Variants of a minibinder against the toxin RelE

The target is the toxin RelE from Thermotogae.

Target sequence: MELVRWKNYSVYFFDEERSNDYVGDFIDTLYEKDSATAARILNLFIKRLAEGKGVTQECYDQHLKGIASFDIFEYRDKSTLLKKQIRIYFGAHGQTKTLVFVCAGFKGSKAEQNRDIDTAKQRYRRYISRF

Starting minibinder sequence: PKLSNLTAGQASRYDREIVAFFAERGLDYYVPAFADDDSSMSDADWVLFHRLEQEFKRRFEAR

Structure prediction before any mutation:
């Protein structure tokens, strides 16, 4: 039997009552600059999660790193066209069976990456504080 | 098959086969994506990876 994580989870894009969510804004930017990479990430990762299909063991092993005692996950990818690494952060909230997408961007300096991780933690904590 | 229209099995196969495609050429497909604190890839490495990704995608979708 193939191991699949987060099957039947919902996906929520954290927005803080903005008109557009944070991760969706990044995906739109990526789509404009490298549509092939954006489409790949959407179809192999985001769309599958949104359909409740979870992630395969291959996807987990190849793309994901658990952070903050596995409350936050870092999705890792790249754009070979733009010559940039890509990071997407989401929390896995077991109580509501929801993957909460909170931050995304091109990987910056170590300091910028640490700020992105802190932002992801803060947004996820704001989400879960409602439950 | 098109990336916009993959079954679960085809998506898993894509992930496994692209890793193998790069490994056959002495490359680790995910090193550029997993390098947290390490040096960036050179421009030449990015160009090589881009070319190989395009070739793999072409082969995969042609099936």
């Amino acid at each position: 039997m193939e191991l699949v994580r987060w099957k039947n989870y919902s996906v929520y894009f954290f927005d803080e009552e903005r008109s557009n969510d944070y991760v969706g804004d990044f995906i739109d930017t990526l789509y404009e600059k490298d549509s092939a990479t954006a489409a790949r990430i959407l179809n192999l990762f985001i769309k599958r999660l949104a359909e409740g299909k979870g992630v395969t063991q291959e996807c987990y092993d190849q793309h994901l790193k658990g952070i903050a005692s596995f409350d936050i996950f870092e999705y890792r990818d790249k754009s070979t066209l733009l010559k940039k690494q890509i990071r997407i952060y989401f929390g896995a909230h077991g109580q509501t069976k929801t993957l909460v997408f909170v931050c995304a961007g091109f990987k910056g300096s170590k300091a910028e990456q640490n700020r992105d991780i802190d932002t992801a933690k803060q947004r996820y904590r704001r989400y879960i504080s409602r439950f | 098959p098109k990336l916009s229209n993959l079954t679960a099995g085809q998506a898993s196969r894509y992930d496994r086969e692209i890793v193998a495609f790069f490994a056959e050429r002495g490359l680790d497909y995910y090193v550029p994506a997993f390098a947290d604190d390490d040096s960036s890839m050179s421009d030449a490495d990015w160009v090589l990876f881009h070319r190989l990704e395009q070739e793999f995608k072409r082969r995969f979708e042609a099936r």

Every structure and every effect reported here comes from a computed prediction, not from a measurement.

The first mutant changes binder Glu53 to Ser, in the third helix. Our calculations indicate that this edit disfavors complex formation. The glutamate forms a hydrogen bond with target Thr80, and the much shorter serine may be unable to span that distance. The mutant cannot be placed reliably on the target, so its contacts are unknown. The starting design remains the current lead.

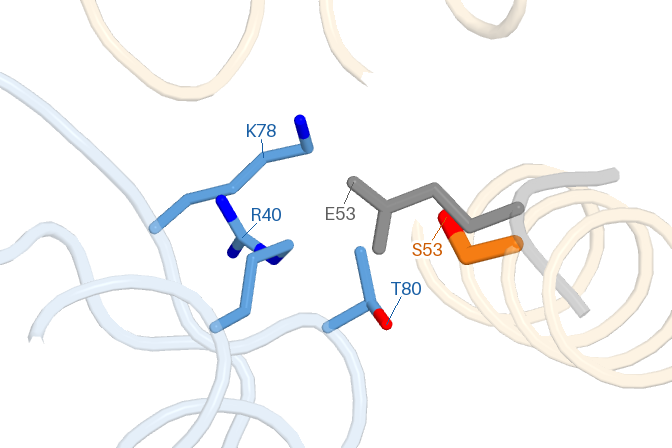
Binder Glu53 to Ser, with the old side chain in gray, the new one in orange and target Arg40, Lys78 and Thr80 in blue. Each close-up shows one of several predicted models, with close polar atoms joined by dashes; the text follows the consensus of the predictions, so the two can differ.

In the loop after the second helix, the next mutant changes binder Ala35 to Thr. Judged against the current lead, it confers essentially no change in predicted binding. Alanine hydrogen-bonds to target Gln85 through its backbone, whereas threonine only grazes target Gln85, Arg87 and Lys107. The added hydroxyl and methyl groups seem to find no useful partner, and alanine is retained.

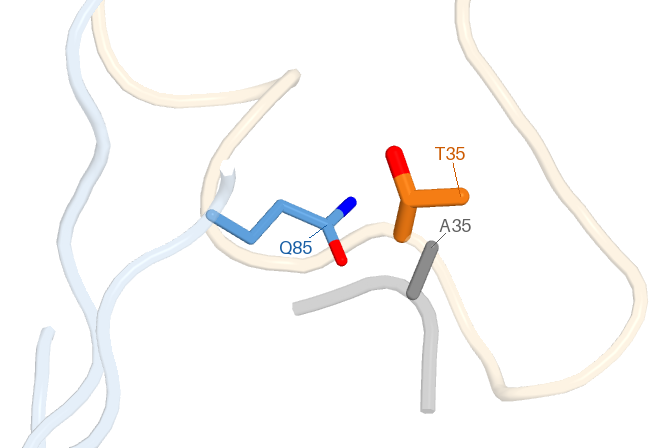
Binder Ala35 to Thr, beside target Gln85.

Binder Asp15 to His alters the first helix. Our model estimates that this edit boosts binding. Aspartate makes only glancing contact with target Leu44, Glu58, Gln62 and His63. Histidine settles against target Leu44, and elsewhere binder Ala35 gains a backbone hydrogen bond to target Lys107. A largely neutral ring plausibly offers a better packing surface while removing a negative charge near target Glu58. This mutant becomes the current lead.

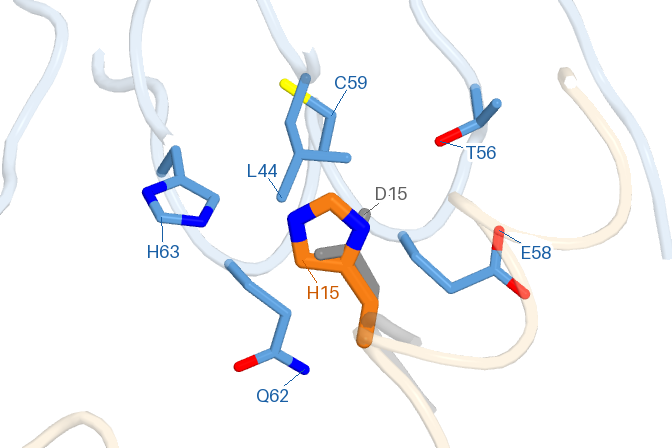
Binder Asp15 to His, among target Leu44, Thr56, Glu58, Cys59, Gln62 and His63.

One turn earlier in that helix, binder Ala11 is changed to Leu. The calculations indicate that this strongly disfavors complex formation. In the current lead the alanine just brushes target Leu44, and a larger hydrophobic group might seem a natural partner. Yet the mutant has no dependable bound arrangement. One possibility is that the space accepts a methyl group but not a branched side chain.

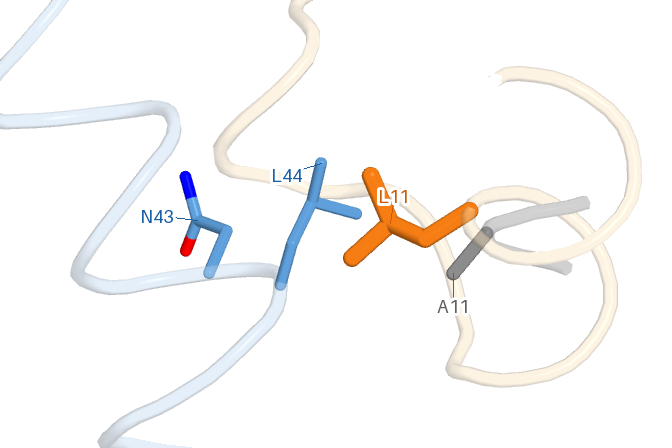
Binder Ala11 to Leu, overlaid on the earlier design's pose, near target Asn43 and Leu44.

The next edit is binder Tyr30 to Asp, in the second helix. Relative to the current lead, it confers greatly diminished predicted binding. Tyrosine lies against target Gln62 and His63 and hydrogen-bonds to the histidine. Aspartate both removes the ring and introduces a negative charge. With the mutant's placement uncertain, this comparison alone cannot separate those effects.

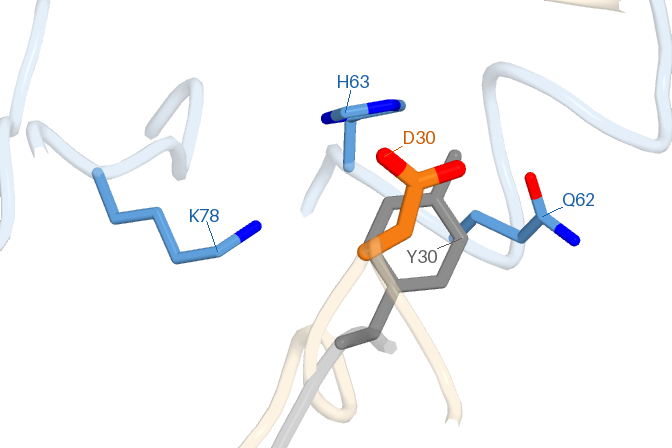
Binder Tyr30 to Asp, with target Gln62, His63 and Lys78.

Binder Leu3 to Lys changes the loop at the amino terminus. The model estimates that binding falls sharply. Leucine rests against target Arg40, while the lysine mutant yields no trustworthy complex. An arginine can offer a packing surface to a hydrophobic neighbor, but it would tend to repel another positive charge, which may account for the loss.

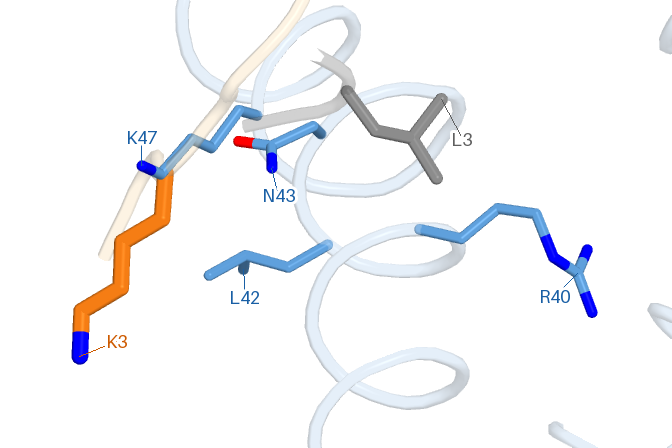
Binder Leu3 to Lys, overlaid on the earlier design's pose, near target Arg40, Leu42, Asn43 and Lys47.

Another mutant in the second helix changes binder Tyr30 to Glu. Our calculations indicate that it disfavors complex formation, though less severely than aspartate. The model cannot say with confidence what replaces the tyrosine's contacts with target Gln62 and His63. Both acids fare poorly, and the longer glutamate may simply have more freedom to move its charge away from an unfavorable spot.

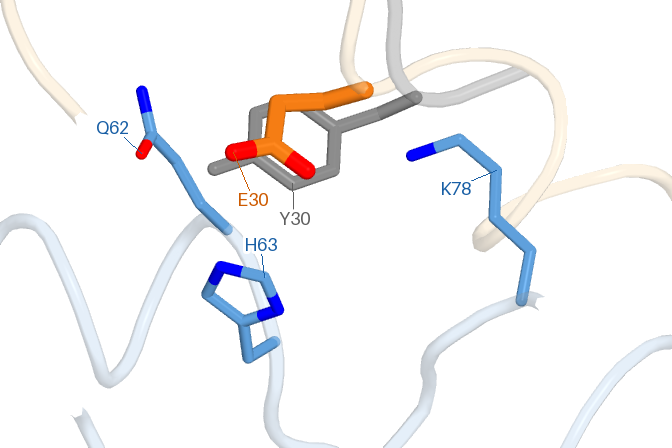
Binder Tyr30 to Glu, with target Gln62, His63 and Lys78.

Nearby in the same helix, binder Pro32 is changed to Phe. Compared with the current lead, this edit is predicted to confer much weaker binding. Proline fits against target Lys78, and its backbone hydrogen-bonds to target Gln85. No reliable placement emerges for the mutant. Exchanging a compact, constrained residue for a bulky aromatic one could crowd the target's strands or disturb the backbone that meets them.

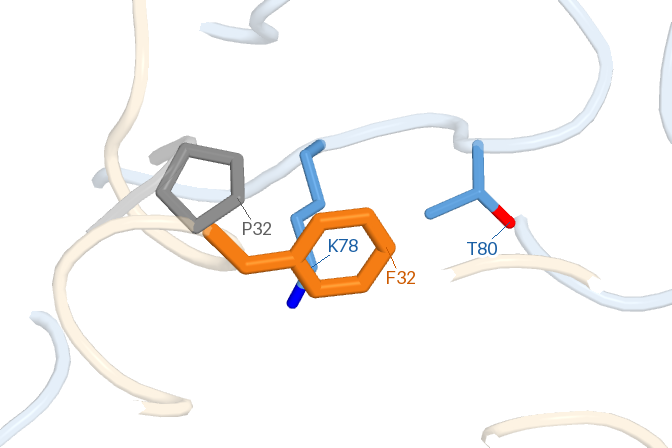
Binder Pro32 to Phe, overlaid on the earlier design's pose, beside target Lys78 and Thr80.

Binder Tyr29 to Gln lies in the loop leading into the second helix. Our model estimates that it greatly diminishes binding. Tyrosine both lies along target Lys78 and hydrogen-bonds to it, whereas the glutamine's contacts cannot be established. Glutamine can form hydrogen bonds too, so the likelier deficit is the broad aromatic face, which suits the hydrocarbon stem of a lysine.

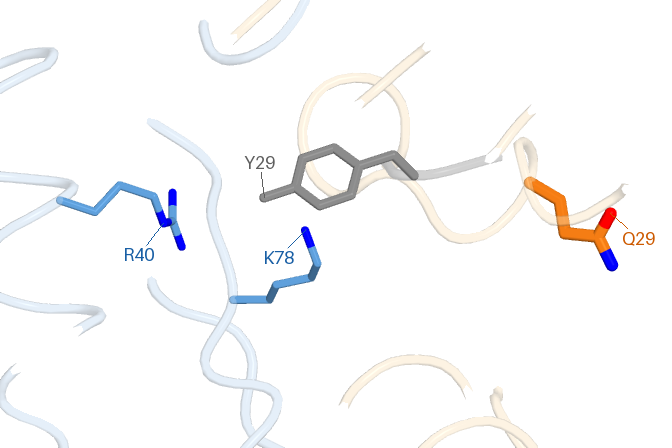
Binder Tyr29 to Gln, overlaid on the earlier design's pose, with target Arg40 and Lys78.

In the third helix, binder Trp46 is changed to Glu. The calculations indicate that complex formation is strongly disfavored. The indole ring spreads across target Lys78, Thr80 and Lys83. A glutamate might in principle pair with either lysine, but the mutant finds no convincing bound position. This patch appears to need broad packing that an opposite charge alone cannot supply.

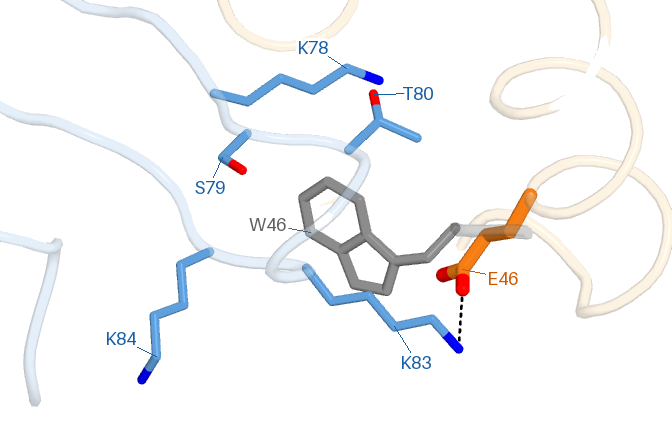
Binder Trp46 to Glu, facing target Lys78, Ser79, Thr80, Lys83 and Lys84.

Binder Ser40 to Pro falls in the loop before the third helix. Judged against the current lead, it confers improved predicted binding. Neither residue holds a steady contact with the target in this comparison. Elsewhere, binder Leu3 gains packing with target Ala36 and a backbone hydrogen bond to target Asn43, and binder Leu6 gains a backbone hydrogen bond to target Lys47. Binder Arg16 loses its packing and salt bridge with target Glu58, and binder Tyr30 loses its hydrogen bond to target His63. These mixed changes give no clear explanation, although proline may stiffen the loop in a useful shape. The edit joins His15 in the current lead.

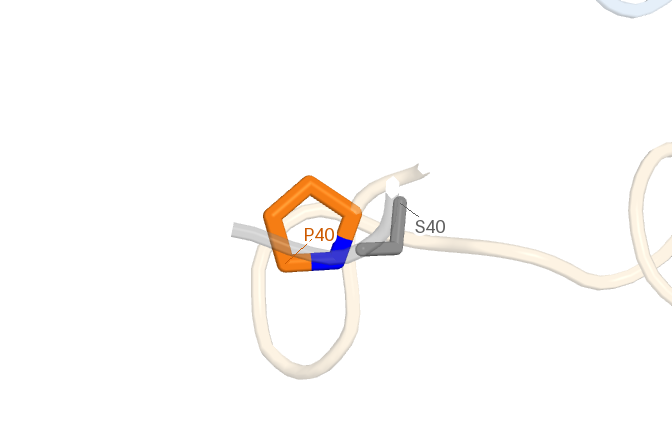
Binder Ser40 to Pro, with no target residue close enough to be drawn.

Late in the third helix, binder Lys57 is changed to Ile. The model estimates that binding stays about the same. Lysine leans on target Ala36, while isoleucine has no persistent partner. Binder Leu3 also loses contact with that alanine, and hydrogen bonds from binder Leu6 to target Lys47 and from binder Tyr29 to target Arg40 disappear. These contacts seem to contribute little on balance. The edit is not carried forward.

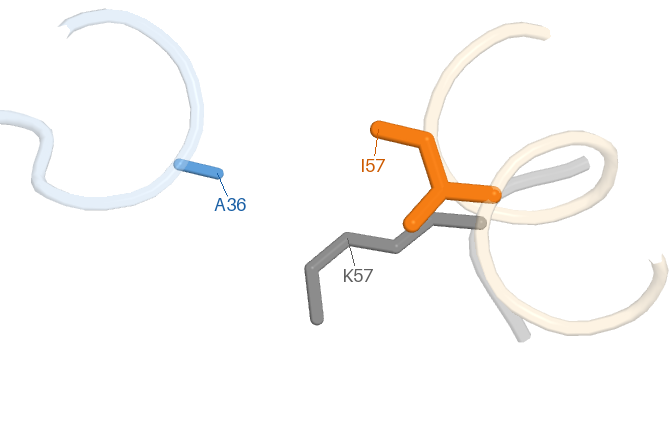
Binder Lys57 to Ile, near target Ala36.

The next mutant changes binder Phe34 to Asp, in the second helix. Our calculations indicate that it disfavors complex formation. Phenylalanine sits against target Gln62 and Arg76, but aspartate scarcely reaches the arginine despite their opposite charges. The binder shifts, bringing its Ser12 to target Thr56 and Glu58 and its His15 to target Cys59, while its amino-terminal loop loses contacts with target Ala36, Asn43 and Lys47. The ring probably helps seat the binder, and it is retained.

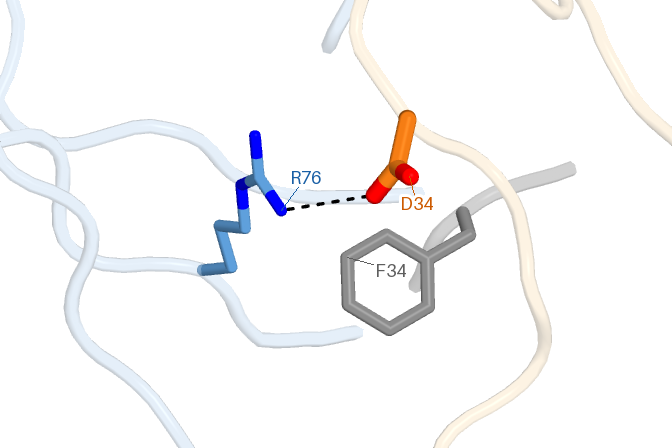
Binder Phe34 to Asp beside target Arg76, with the old binder overlaid on the new pose.

Binder Glu53 to Asp shortens a third-helix side chain by one methylene group. Against the current lead, it confers greatly diminished predicted binding. In this lead, glutamate forms a salt bridge with target Lys78 and both touches and hydrogen-bonds to target Thr80. Aspartate keeps only the packing against the threonine. Binder Tyr14 also parts from target Leu44, and binder Leu6 and Tyr29 lose their hydrogen bonds to target Lys47 and Arg40, respectively. Together with the serine mutant, this suggests that the position needs reach, and that preserving charge is not enough.

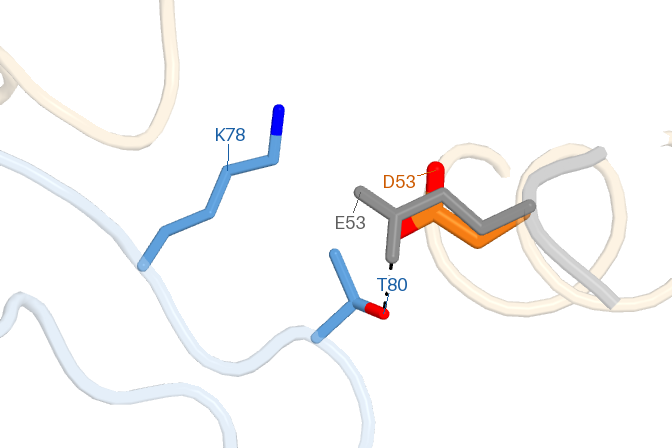
Binder Glu53 to Asp, with target Lys78 and Thr80.

Binder Tyr30 to Asn places a small amide in the second helix. Our model estimates that it boosts binding. Here tyrosine hydrogen-bonds to target Glu58 and lies against target Gln62 and His63, whereas asparagine only skims the glutamine. Binder Ser12 gains a hydrogen bond to target Glu58, and binder His15 meets target Cys59. The backbone hydrogen bond of binder Leu6 moves from target Lys47 to Arg48, while binder Leu3 releases target Ala36 and Asn43.

The ring is thus dispensable in this setting, and the benefit may come from the rearranged contacts. Since asparagine resembles aspartate in size, the acidic mutants probably suffer from their charge, perhaps through proximity to target Glu58, although they come from a lead without binder Pro40. The asparagine mutant becomes the current lead.

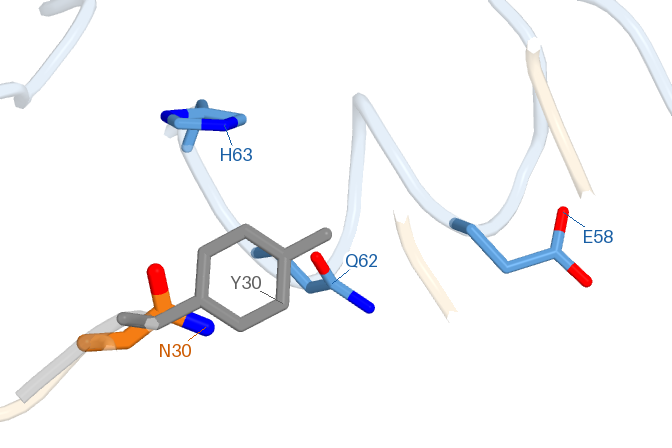
Binder Tyr30 to Asn, with target Glu58, Gln62 and His63.

Binder Phe49 to Tyr adds a hydroxyl group in the third helix. The calculations indicate that this strongly disfavors complex formation. Phenylalanine presses against target Lys78 and Thr80, while tyrosine makes only slight contact with them. Binder His15 gains contacts with target Gln62 and His63, and binder Leu3 trades target Arg40 for Asn43, but binder Leu6 and Ser12 lose their hydrogen bonds to target Arg48 and Glu58, respectively. The hydroxyl may lack room, or be costly to bury without a partner.

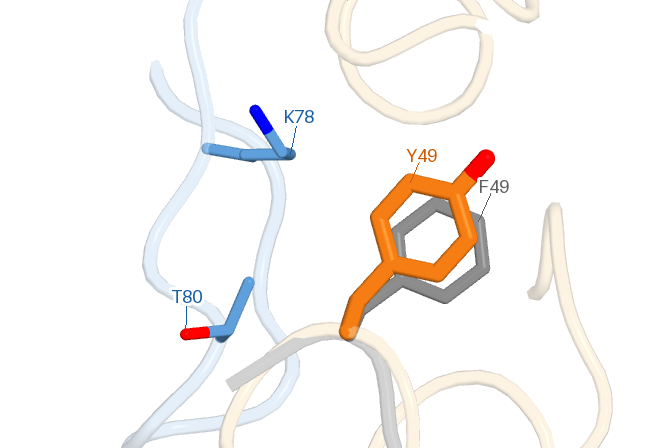
Binder Phe49 to Tyr, beside target Lys78 and Thr80.

Binder Asp43 to Arg reverses a charge early in the third helix. Judged against the current lead, it confers much weaker predicted binding. Both residues lie against target Lys83, but aspartate forms a salt bridge where arginine brings like charges together. Binder Pro32 gains contact with target Lys78 as binder Ala33 loses it, and binder Phe49 parts from target Thr80. Replacing attraction with repulsion is the likeliest cause, and aspartate stays.

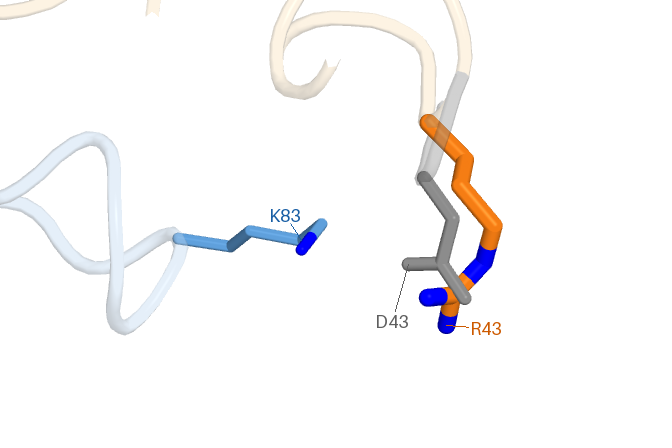
Binder Asp43 to Arg, next to target Lys83.

The best design in the series combines Asp15 to His, Ser40 to Pro and Tyr30 to Asn. It ranks far above the start in predicted binding, and its interface is modelled with confidence.

Final minibinder sequence: PKLSNLTAGQASRYHREIVAFFAERGLDYNVPAFADDDSPMSDADWVLFHRLEQEFKRRFEAR

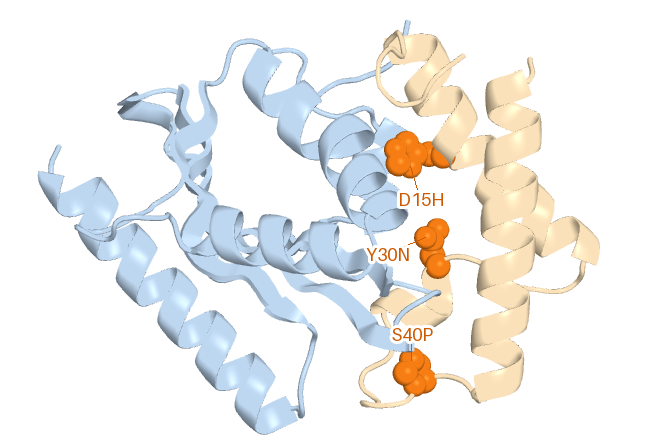
The whole final complex, with the target in pale blue, the binder in pale orange and the side chains that differ from the start as orange spheres.

The predictions favor a binder that covers the target surface around Lys78, Thr80 and Lys83 with aromatic side chains, here binder Tyr29, Trp46 and Phe49. Well-placed acids flank them: binder Asp43 pairs with target Lys83, and binder Glu53 reaches target Thr80 and, in the final design, Arg40. Binder Phe34 supplies a ring against target Gln62 and Arg76, while the backbone of binder Pro32, Ala33, Ala35 and Asp36 hydrogen-bonds to target Gln85, Arg87 and Lys107. Toward the target's helices, the preferred binder residues are a hydrophobic Leu3, a small Ala11, a histidine at position 15 and a neutral asparagine at 30. Proline suits binder loop position 40, where it touches target Gln85 in the final complex.

On the binder, the predictions argue against acids at positions 30, 34 and 46, positive charges at 3 and 43, and added bulk at 11 and 32. They also disfavor trading the ring at 29 for an amide, shortening the side chain at 53 and adding even a hydroxyl to the ring at 49.